# Substitutions in an antibody Fv directed at a Xanthomonadales phage-related protein

The target is a phage-related protein from Xanthomonadales.

Target sequence: MTRESGLNDVHIDHIFAIELALEGLLPLLIDASPKRNEAIALLQTWAELETSKYEEIQLGELANTVLKRVHSMR

Starting Fv, numbered sequentially along each chain: VH: QVQLQQPGAELVKPGASVKLSCKASGYTFTSSSMHWVKQRPGRGLEWIGRINLLADRIAYNEKFKSKATLTVDKPSSTAYMALSSLTSADSAVYYCARTSLEDEYQEFYWGQGTTLTVSS VL: QAVVTQESALTTSPGETVTLTCRSSTGAIKDTQPINWVQEKPDHLFTGLIGGFGNRIPGVPARFSGSLIGDKAALTITGGQTEDEAIYFCALKINGLRVFGGGTKLTVL

The predicted pose of the binder on its target:
């Protein structure tokens, strides 16, 4: 494994911050949207991705987190 | 109200194939996923697979990939499961079950099941 | 391959509170992971009870609740009734696939 310490940590922190922002903002925006059901349908499709690819597993996990938070707002 | 209509019973011979049906009503068929589940006494429930009708994607439990084939007829709102090369191990009750893709709830609504008997 | 484990049998009495559990072989169940609960009554009558995020399915009595307790999913029946005698299954969603537990036979004496 070849990596540069510090630079990898900054990129990981940026990605984590983006993920936290999406998990916090998307439920609020989706719940208020006239396109709510369409957004939910997309999230449900991502949550049903059957995959071994890391990025698709992460997309499915993000989708489930957002779906749960949309549910919790009701 | 969600309704999933399945034939009550099917009797077939070993080595044959069968196509089990599940007719849906009371919801938007194409904005949902249809699941199939096997139940044998003492063996609990086994998830066979699912068709996501919005994405037209099919997922199978690896155990059933060579046994089951899932299809749909969208105009008639009917899902099908074909089982091939039947043996006595395929004798079971088979359920269809629906989850909505239009809401966040991920709720299962169940058919009444088809009892499949594989017998000479 | 993930295995979902439930108590094989539990006994309760009318009016008592009982908790059924559901454990994953893949580790602790996350609070963002969908967990479904299903009731089977005699003659293979399956009824959904709890949706993926603890929501009661319409028509399900308020005495049924789904939660996460420690590393396990839990179905709690508060003030159980004689008609609650049934087999209860949980199902987990793991990487887009569904895995059912072996079921818990609840006896209400």
């Amino acid at each position: 494994m070849t990596r540069e310490s510090g630079l990898n940590d900054v990129h990981i922190d940026h990605i984590f911050a983006i993920e936290l922002a999406l998990e916090g903002l998307l439920p609020l925006l989706i719940d208020a949207s006239p396109k709510r059901n369409e957004a939910i349908a997309l999230l449900q499709t991502w949550a049903e991705l059957e995959t071994s690819k890391y990025e698709e597993i992460q997309l499915g996990e993000l989708a489930n987190t957002v779906l749960k938070r949309v549910h919790s707002m009701r | 109200q969600v309704q999933l209509q399945q034939p009550g019973a099917e009797l077939v011979k070993p080595g044959a194939s069968v196509k089990l049906s599940c007719k849906a009503s009371g919801y938007t068929f194409t904005s949902s996923s249809m699941h199939w589940v096997k139940q044998r006494p003492g063996r609990g429930l086994e998830w066979i697979g699912r068709i996501n009708l919005l994405a037209d994607r099919i997922a199978y439990n690896e155990k059933f990939k060579s046994k089951a084939t899932l299809t749909v007829d969208k105009p008639s709102s009917t899902a099908y499961m074909a089982l091939s090369s039947l043996t006595s191990a395929d004798s079971a009750v088979y359920y269809c079950a629906r989850t909505s893709l239009e809401d966040e709830y991920q709720e299962f609504y169940w058919g009444q099941g088809t009892t499949l008997t594989v017998s000479s | 391959q993930a295995v979902v484990t439930q108590e094989s049998a539990l006994t309760t009495s009318p009016g008592e509170t009982v908790t059924l559990t559901c454990r994953s072989s893949t580790g602790a169940i996350k609070d963002t992971q969908p967990i479904n609960w299903v009731q089977e009554k005699p003659d293979h009558l399956f009824t959904g009870l709890i949706g993926g995020f603890g929501n009661r399915i319409p028509g399900v009595p308020a005495r049924f609740s789904g939660s996460l307790i420690g590393d396990k999913a839990a179905l709690t029946i508060t003030g159980g009734q004689t008609e609650d005698e049934a087999i209860y299954f949980c199902a987990l969603k793991i990487n887009g696939l569904r895995v059912f537990g072996g079921g818990t036979k609840l006896t209400v004496l």

All structures and binding changes are computed from modelled interfaces rather than measured.

## Step 1: heavy p.Glu104Leu/light p.Leu97Ile

Against the starting design, the heavy p.Glu104Leu/light p.Leu97Ile variant wins on predicted affinity. In CDR-H3, heavy Glu104 forms a salt bridge with target Arg36 and rests against His71. Leucine gives up the bridge but lies against target Ile40, Leu67, Val70 and His71, a largely nonpolar patch that plausibly suits it better. In CDR-L3, light residue 97 contacts target Glu50 before and after. Their contributions cannot be separated, and both substitutions enter the working design.

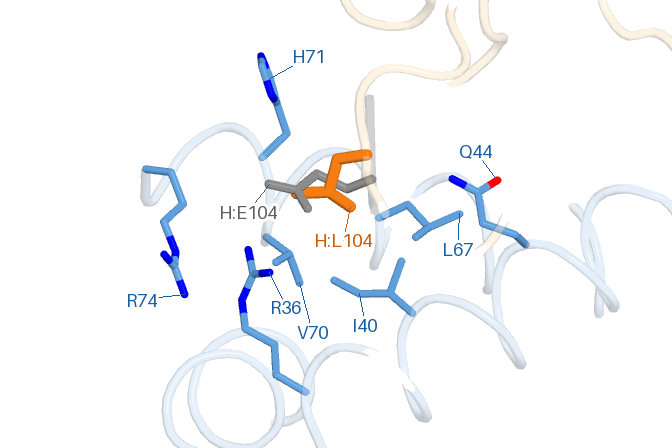
Heavy p.Glu104Leu, with the old side chain gray, the new one orange, and target residues including Arg36, Ile40, Val70 and His71 blue. The close-ups each come from a single predicted structure, whose polar contacts are dashed; the text goes by what most predictions agree on, which may be fewer bonds.

## Step 2: heavy p.Glu102Ser

For heavy p.Glu102Ser, the model predicts impaired binding. Glu102 in CDR-H3 rests against target Asn37, whereas serine only grazes Asn37, Ile40 and Ala41. The shorter side chain probably lacks the reach to engage this helix, and glutamate stays.

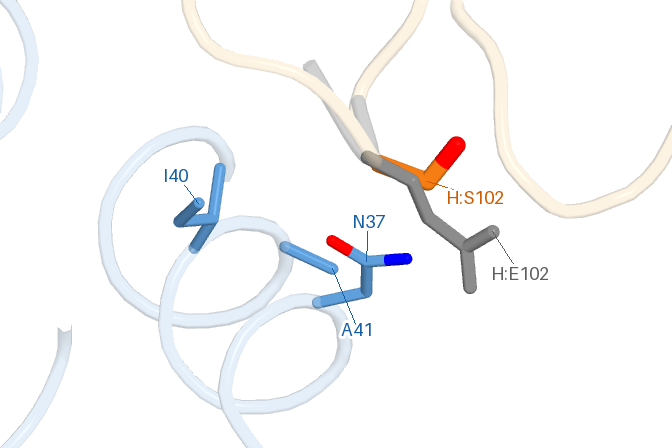
Heavy p.Glu102Ser beside target Asn37, Ile40 and Ala41.

## Step 3: light p.Ile35Tyr

Predicted affinity after light p.Ile35Tyr stands above that of the working design. Neither residue at this CDR-L1 position contacts the target consistently. Elsewhere, light Asn55 gains a hydrogen bond to target His71, while heavy Leu104, light Thr32 and light Phe53 lose contact with target Leu67, Thr65 and His71, respectively. Tyrosine may reposition neighboring loops, but the contacts do not clearly explain the gain. The substitution is kept.

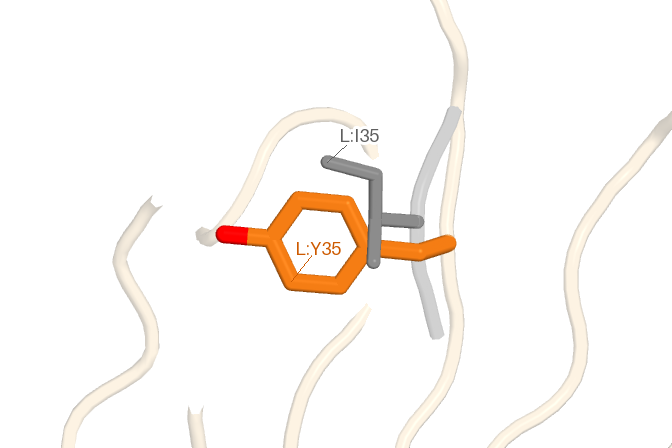
Light p.Ile35Tyr, with no target residue near enough to be drawn.

## Step 4: heavy p.Ala55Asp

Heavy p.Ala55Asp makes for a better predicted binder. Ala55 in CDR-H2 hardly reaches target Thr45, while aspartate settles against it. A somewhat longer, polar side chain seems a better neighbor for this hydroxyl-bearing residue, although no new hydrogen bond appears. Asp55 joins the working design.

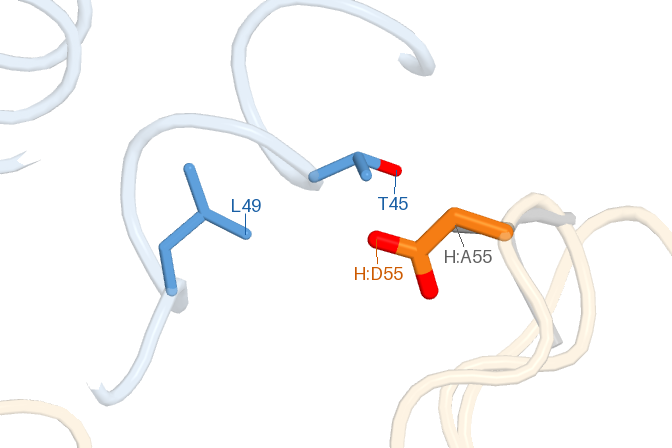
Heavy p.Ala55Asp beside target Thr45 and Leu49.

## Step 5: heavy p.Glu102Ser/light p.Thr32Glu

The binder with heavy p.Glu102Ser/light p.Thr32Glu is predicted to be a far weaker hit than the working design. Heavy Ser102 again loosens the contact with target Asn37. In CDR-L1, light Thr32 skims target Asn64, Thr65 and Lys68, and glutamate sits more firmly on the first two. Heavy Gln106 gains a hydrogen bond to target Gln44, but heavy Asn52 loses its packing against target Glu48. The drop exceeds that of serine alone, suggesting that light Glu32 adds a cost. Neither is kept.

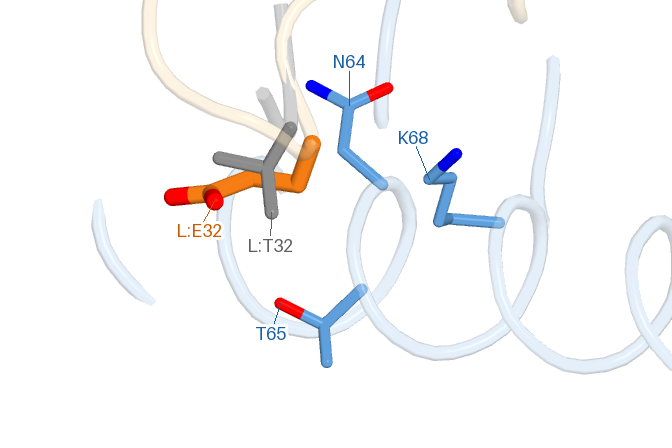
Light p.Thr32Glu beside target Asn64, Thr65 and Lys68.

## Step 6: heavy p.Leu54Glu/p.Gln106Tyr

Against the working design, the heavy p.Leu54Glu/p.Gln106Tyr variant loses heavily on computed affinity. Beforehand, Leu54 in CDR-H2 covers target Ala41, and Gln106 in CDR-H3 lies against target Gln44. The variant cannot be placed reliably, so its contacts are unknown. A charge at a nonpolar contact or a bulky ring in a confined space could be responsible. Both are discarded.

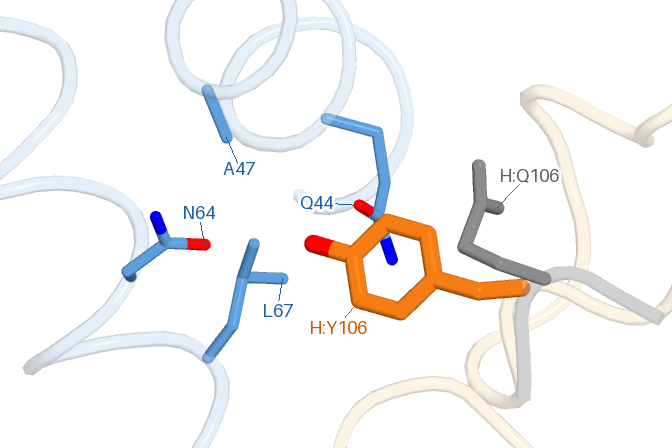
Heavy p.Gln106Tyr, laid onto the earlier design's pose, with target Gln44, Ala47, Asn64 and Leu67.

## Step 7: heavy p.Arg50Lys/light p.Gly96Ser

The model predicts severely impaired binding for heavy p.Arg50Lys/light p.Gly96Ser. Heavy Arg50 in CDR-H2 holds target Glu48 through a salt bridge, close packing and a hydrogen bond to its backbone. Lysine preserves these and also pairs with target Glu50. Light Gly96 in CDR-L3 only brushes the target, whereas serine meets target Thr51 and forms a backbone hydrogen bond with it.

Among other shifts, light Lys30 gains a salt bridge to target Glu61, while heavy Asn52 and Glu102 lose packing against target Glu48 and Asn37, respectively. The added contacts apparently fail to compensate, and neither substitution is retained.

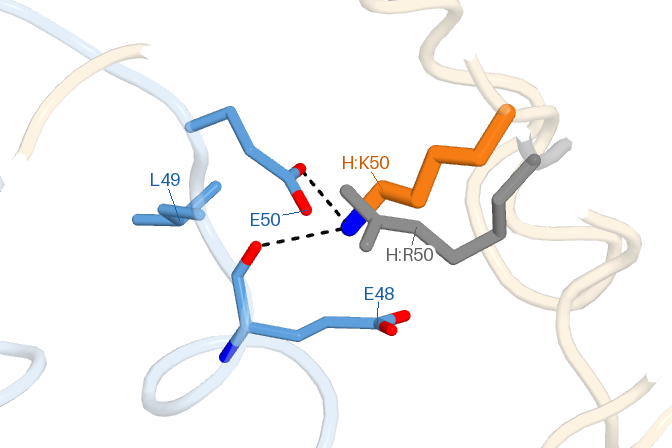
Heavy p.Arg50Lys beside target Glu48, Leu49 and Glu50.

## Step 8: light p.Thr32Glu

Modelled affinity after light p.Thr32Glu alone falls below that of the working design. Here glutamate, like threonine, makes only glancing contact with target Asn64, Thr65 and Lys68, and heavy Leu104 regains target Leu67. These contacts do not explain the loss, although a charge brought near the interface without a firm partner may be costly. Thr32 stays.

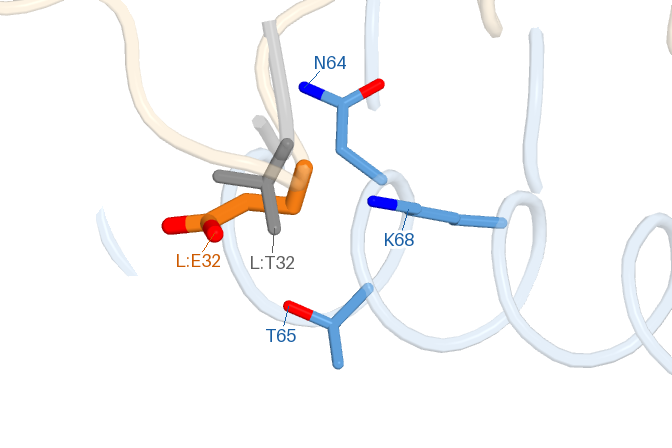
Light p.Thr32Glu with target Asn64, Thr65 and Lys68.

## Step 9: heavy p.Asn52Tyr/p.Leu101Tyr

Heavy p.Asn52Tyr/p.Leu101Tyr makes for a much worse binder in the model. Asn52 in CDR-H2 hydrogen-bonds to target Thr45 and Glu48. Leu101 in CDR-H3 fits against target Ala41 and Gln44, with a backbone hydrogen bond to Ala41. No dependable arrangement emerges for the variant. Large rings may crowd these closely fitted sites, though the effect cannot be assigned to either. Both are dropped.

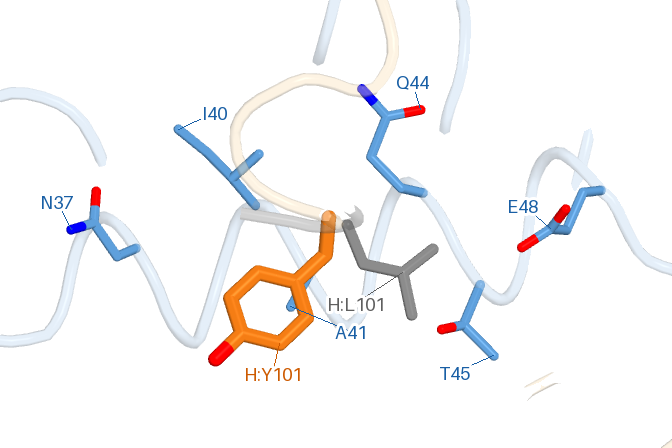
Heavy p.Leu101Tyr, laid onto the earlier design's pose, with target residues including Ala41, Gln44, Thr45 and Glu48.

## Step 10: heavy p.Arg50Lys

With heavy p.Arg50Lys alone, the binder is a far weaker predicted hit than the working design. Lysine keeps arginine's types of contact with target Glu48 and, along with heavy Trp47, touches target Glu50. Heavy Gln106 gains hydrogen bonds to target Gln44 and Asn64. However, heavy Asn52, Asp55 and Glu102 lose packing against target Glu48, Thr45 and Asn37, respectively.

This substitution is thus sufficient for a loss like that in step 7. Arginine's broad, flat guanidinium group may position target Glu48 in a way that charge alone cannot. Arg50 stays.

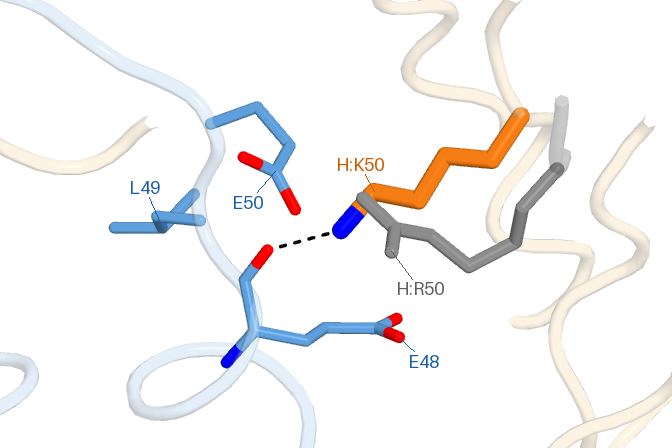
Heavy p.Arg50Lys with target Glu48, Leu49 and Glu50.

## Step 11: heavy p.Ser33Glu

The heavy p.Ser33Glu variant loses to the working design on predicted affinity by a wide margin. Ser33 in CDR-H1 hydrogen-bonds to target Glu48, and glutamate replaces that bond with a closely placed like charge. Light Lys93 and Arg98 gain salt bridges to target Glu48, but heavy Asn52 loses its hold on that residue and heavy Arg57 loses its bridge to target Glu56. Repulsion probably disrupts this polar network, and serine is retained.

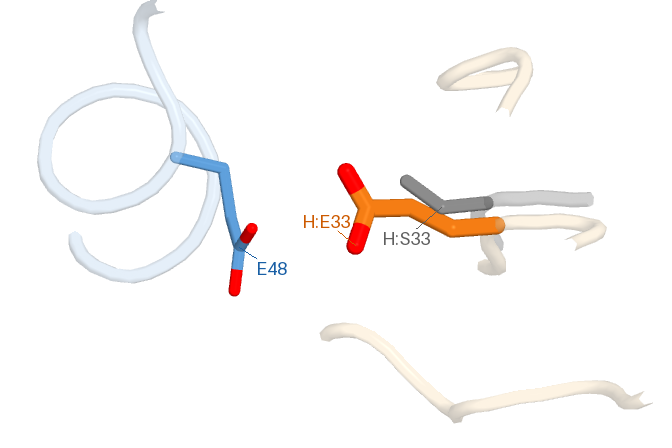
Heavy p.Ser33Glu beside target Glu48.

## Step 12: light p.Asp31Tyr

For light p.Asp31Tyr, the model indicates greatly impaired binding. Asp31 in CDR-L1 forms a salt bridge with target Lys68. Tyrosine preserves the packing and backbone hydrogen bond there and adds another hydrogen bond, but cannot pair charges. The heavy Arg57 bridge to target Glu56 and the light Asn55 hydrogen bond to target His71 also disappear. Target Lys68 appears to favor an acidic partner, and Asp31 stays.

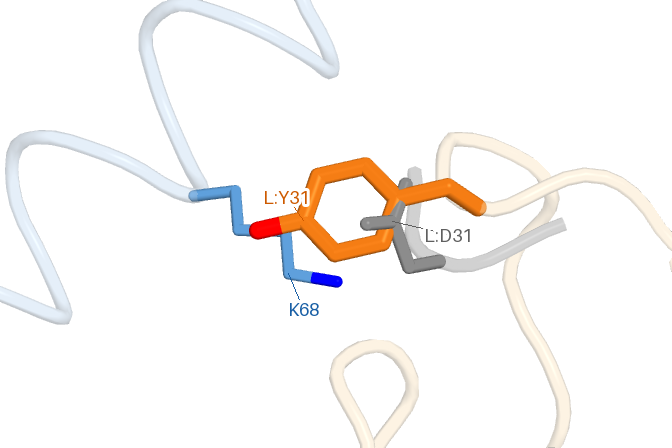
Light p.Asp31Tyr beside target Lys68.

## Step 13: heavy p.Glu102Thr

Computed affinity after heavy p.Glu102Thr stands about level with that of the working design. Threonine maintains the contact with target Asn37 that serine weakens. Its extra methyl group may supply enough bulk, suggesting that packing matters more than charge here. The working design keeps Glu102.

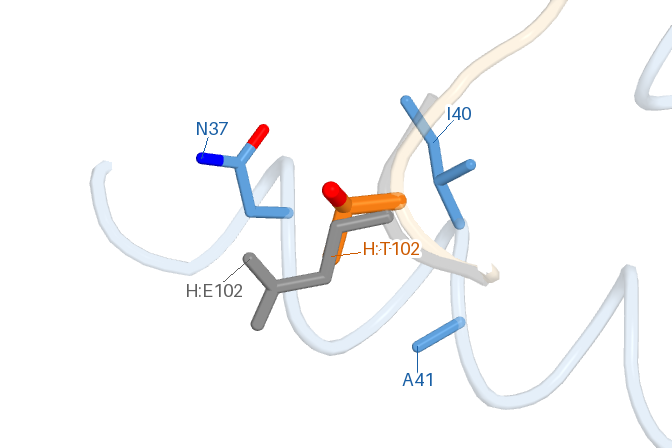
Heavy p.Glu102Thr beside target Asn37, Ile40 and Ala41.

## Step 14: heavy p.Leu101Phe/light p.Phe53Gly

Heavy p.Leu101Phe/light p.Phe53Gly makes for a far worse predicted binder. Heavy Phe101 extends to target Thr45 and Glu48 but loses leucine's backbone hydrogen bond to Ala41. In CDR-L2, light Phe53 covers target Asn64, Leu67 and Lys68, whereas glycine offers only a backbone hydrogen bond to Lys68. Despite new hydrogen bonds elsewhere, heavy Arg50 and Asn52 fit less closely against target Glu48. Crowding at one site and a cavity at the other could each contribute. Neither substitution is kept.

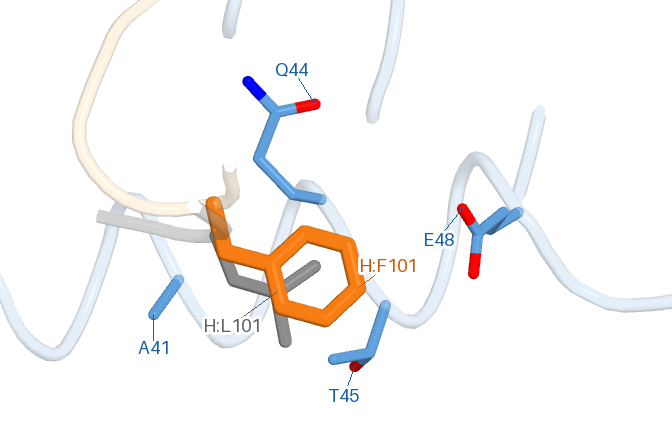
Heavy p.Leu101Phe beside target Ala41, Gln44, Thr45 and Glu48.

## Step 15: light p.Lys30Thr

The binder with light p.Lys30Thr is predicted to be a hit comparable to the working design. Lys30 in CDR-L1 pairs with target Glu61 in the starting complex, but has no persistent target contact in the working design. Threonine has none either, which probably explains the tie. Lysine remains.

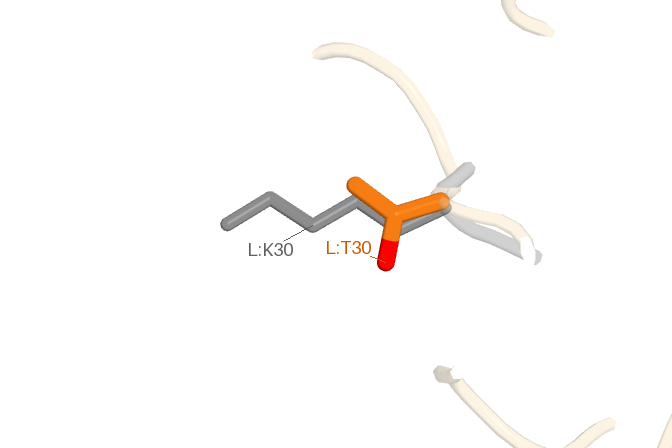
Light p.Lys30Thr, with no target residue close enough to show.

## Step 16: heavy p.Asp55Trp/light p.Gly96Arg

Against the working design, the heavy p.Asp55Trp/light p.Gly96Arg variant roughly ties on predicted affinity. Where heavy Asp55 meets target Thr45, tryptophan also spreads over Leu42, Trp46 and Leu49. Light Arg96 replaces glycine's marginal contact with hydrogen bonds to the backbone of target Trp46, Leu49 and Ile57, and lies along Leu49 and Glu50. Other contacts form too, but heavy Tyr105 and light Asn55 lose packing against target His71, as does light Pro34 against target Asn64. Gains and losses may cancel, and neither substitution is adopted.

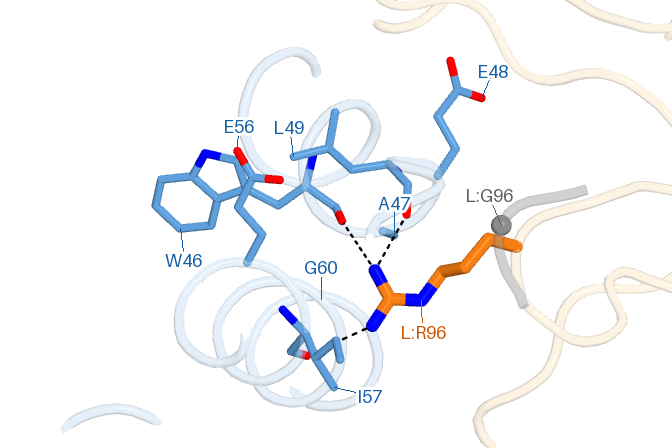
Light p.Gly96Arg with target residues including Trp46, Leu49, Glu56 and Ile57.

## The final design

The best design is the one reached in step 4, carrying heavy p.Ala55Asp/p.Glu104Leu and light p.Ile35Tyr/p.Leu97Ile. Its predicted binding is far better than that of the starting Fv, and its interface is modelled with moderate confidence.

Final Fv: VH: QVQLQQPGAELVKPGASVKLSCKASGYTFTSSSMHWVKQRPGRGLEWIGRINLLDDRIAYNEKFKSKATLTVDKPSSTAYMALSSLTSADSAVYYCARTSLEDLYQEFYWGQGTTLTVSS VL: QAVVTQESALTTSPGETVTLTCRSSTGAIKDTQPYNWVQEKPDHLFTGLIGGFGNRIPGVPARFSGSLIGDKAALTITGGQTEDEAIYFCALKINGIRVFGGGTKLTVL

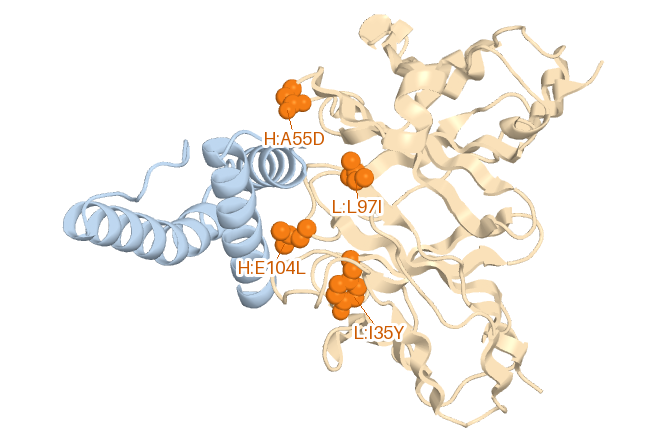
The final complex, with the target pale blue, the binder pale orange and the side chains that differ from the start as orange spheres.

## What the target wants from a binder

The predictions favor a closely fitted polar network around target Glu48, built from arginine at heavy 50 and small hydrogen-bonding side chains at heavy 33 and 52. Lysine at heavy 50 and glutamate at heavy 33 are each strongly disfavored. Target Lys68 is better served by aspartate than by tyrosine at light 31.

Along the target helices, the favored design places heavy Leu54 and Leu101 over Ala41, heavy Leu104 over Ile40, Val70 and His71, and light Phe53 over Asn64, Leu67 and Lys68. Support for these nonpolar residues comes only from paired substitutions. Single substitutions favor aspartate over alanine at heavy 55, glutamate or threonine over serine at heavy 102, and tyrosine at light 35, outside the direct interface.

The predictions argue against glutamate at light 32 and suggest caution with aromatic rings at heavy 52, 101 and 106, each tried only alongside another substitution. Overall, they favor preserving the fit around target Glu48 and Lys68 over simply adding contacts.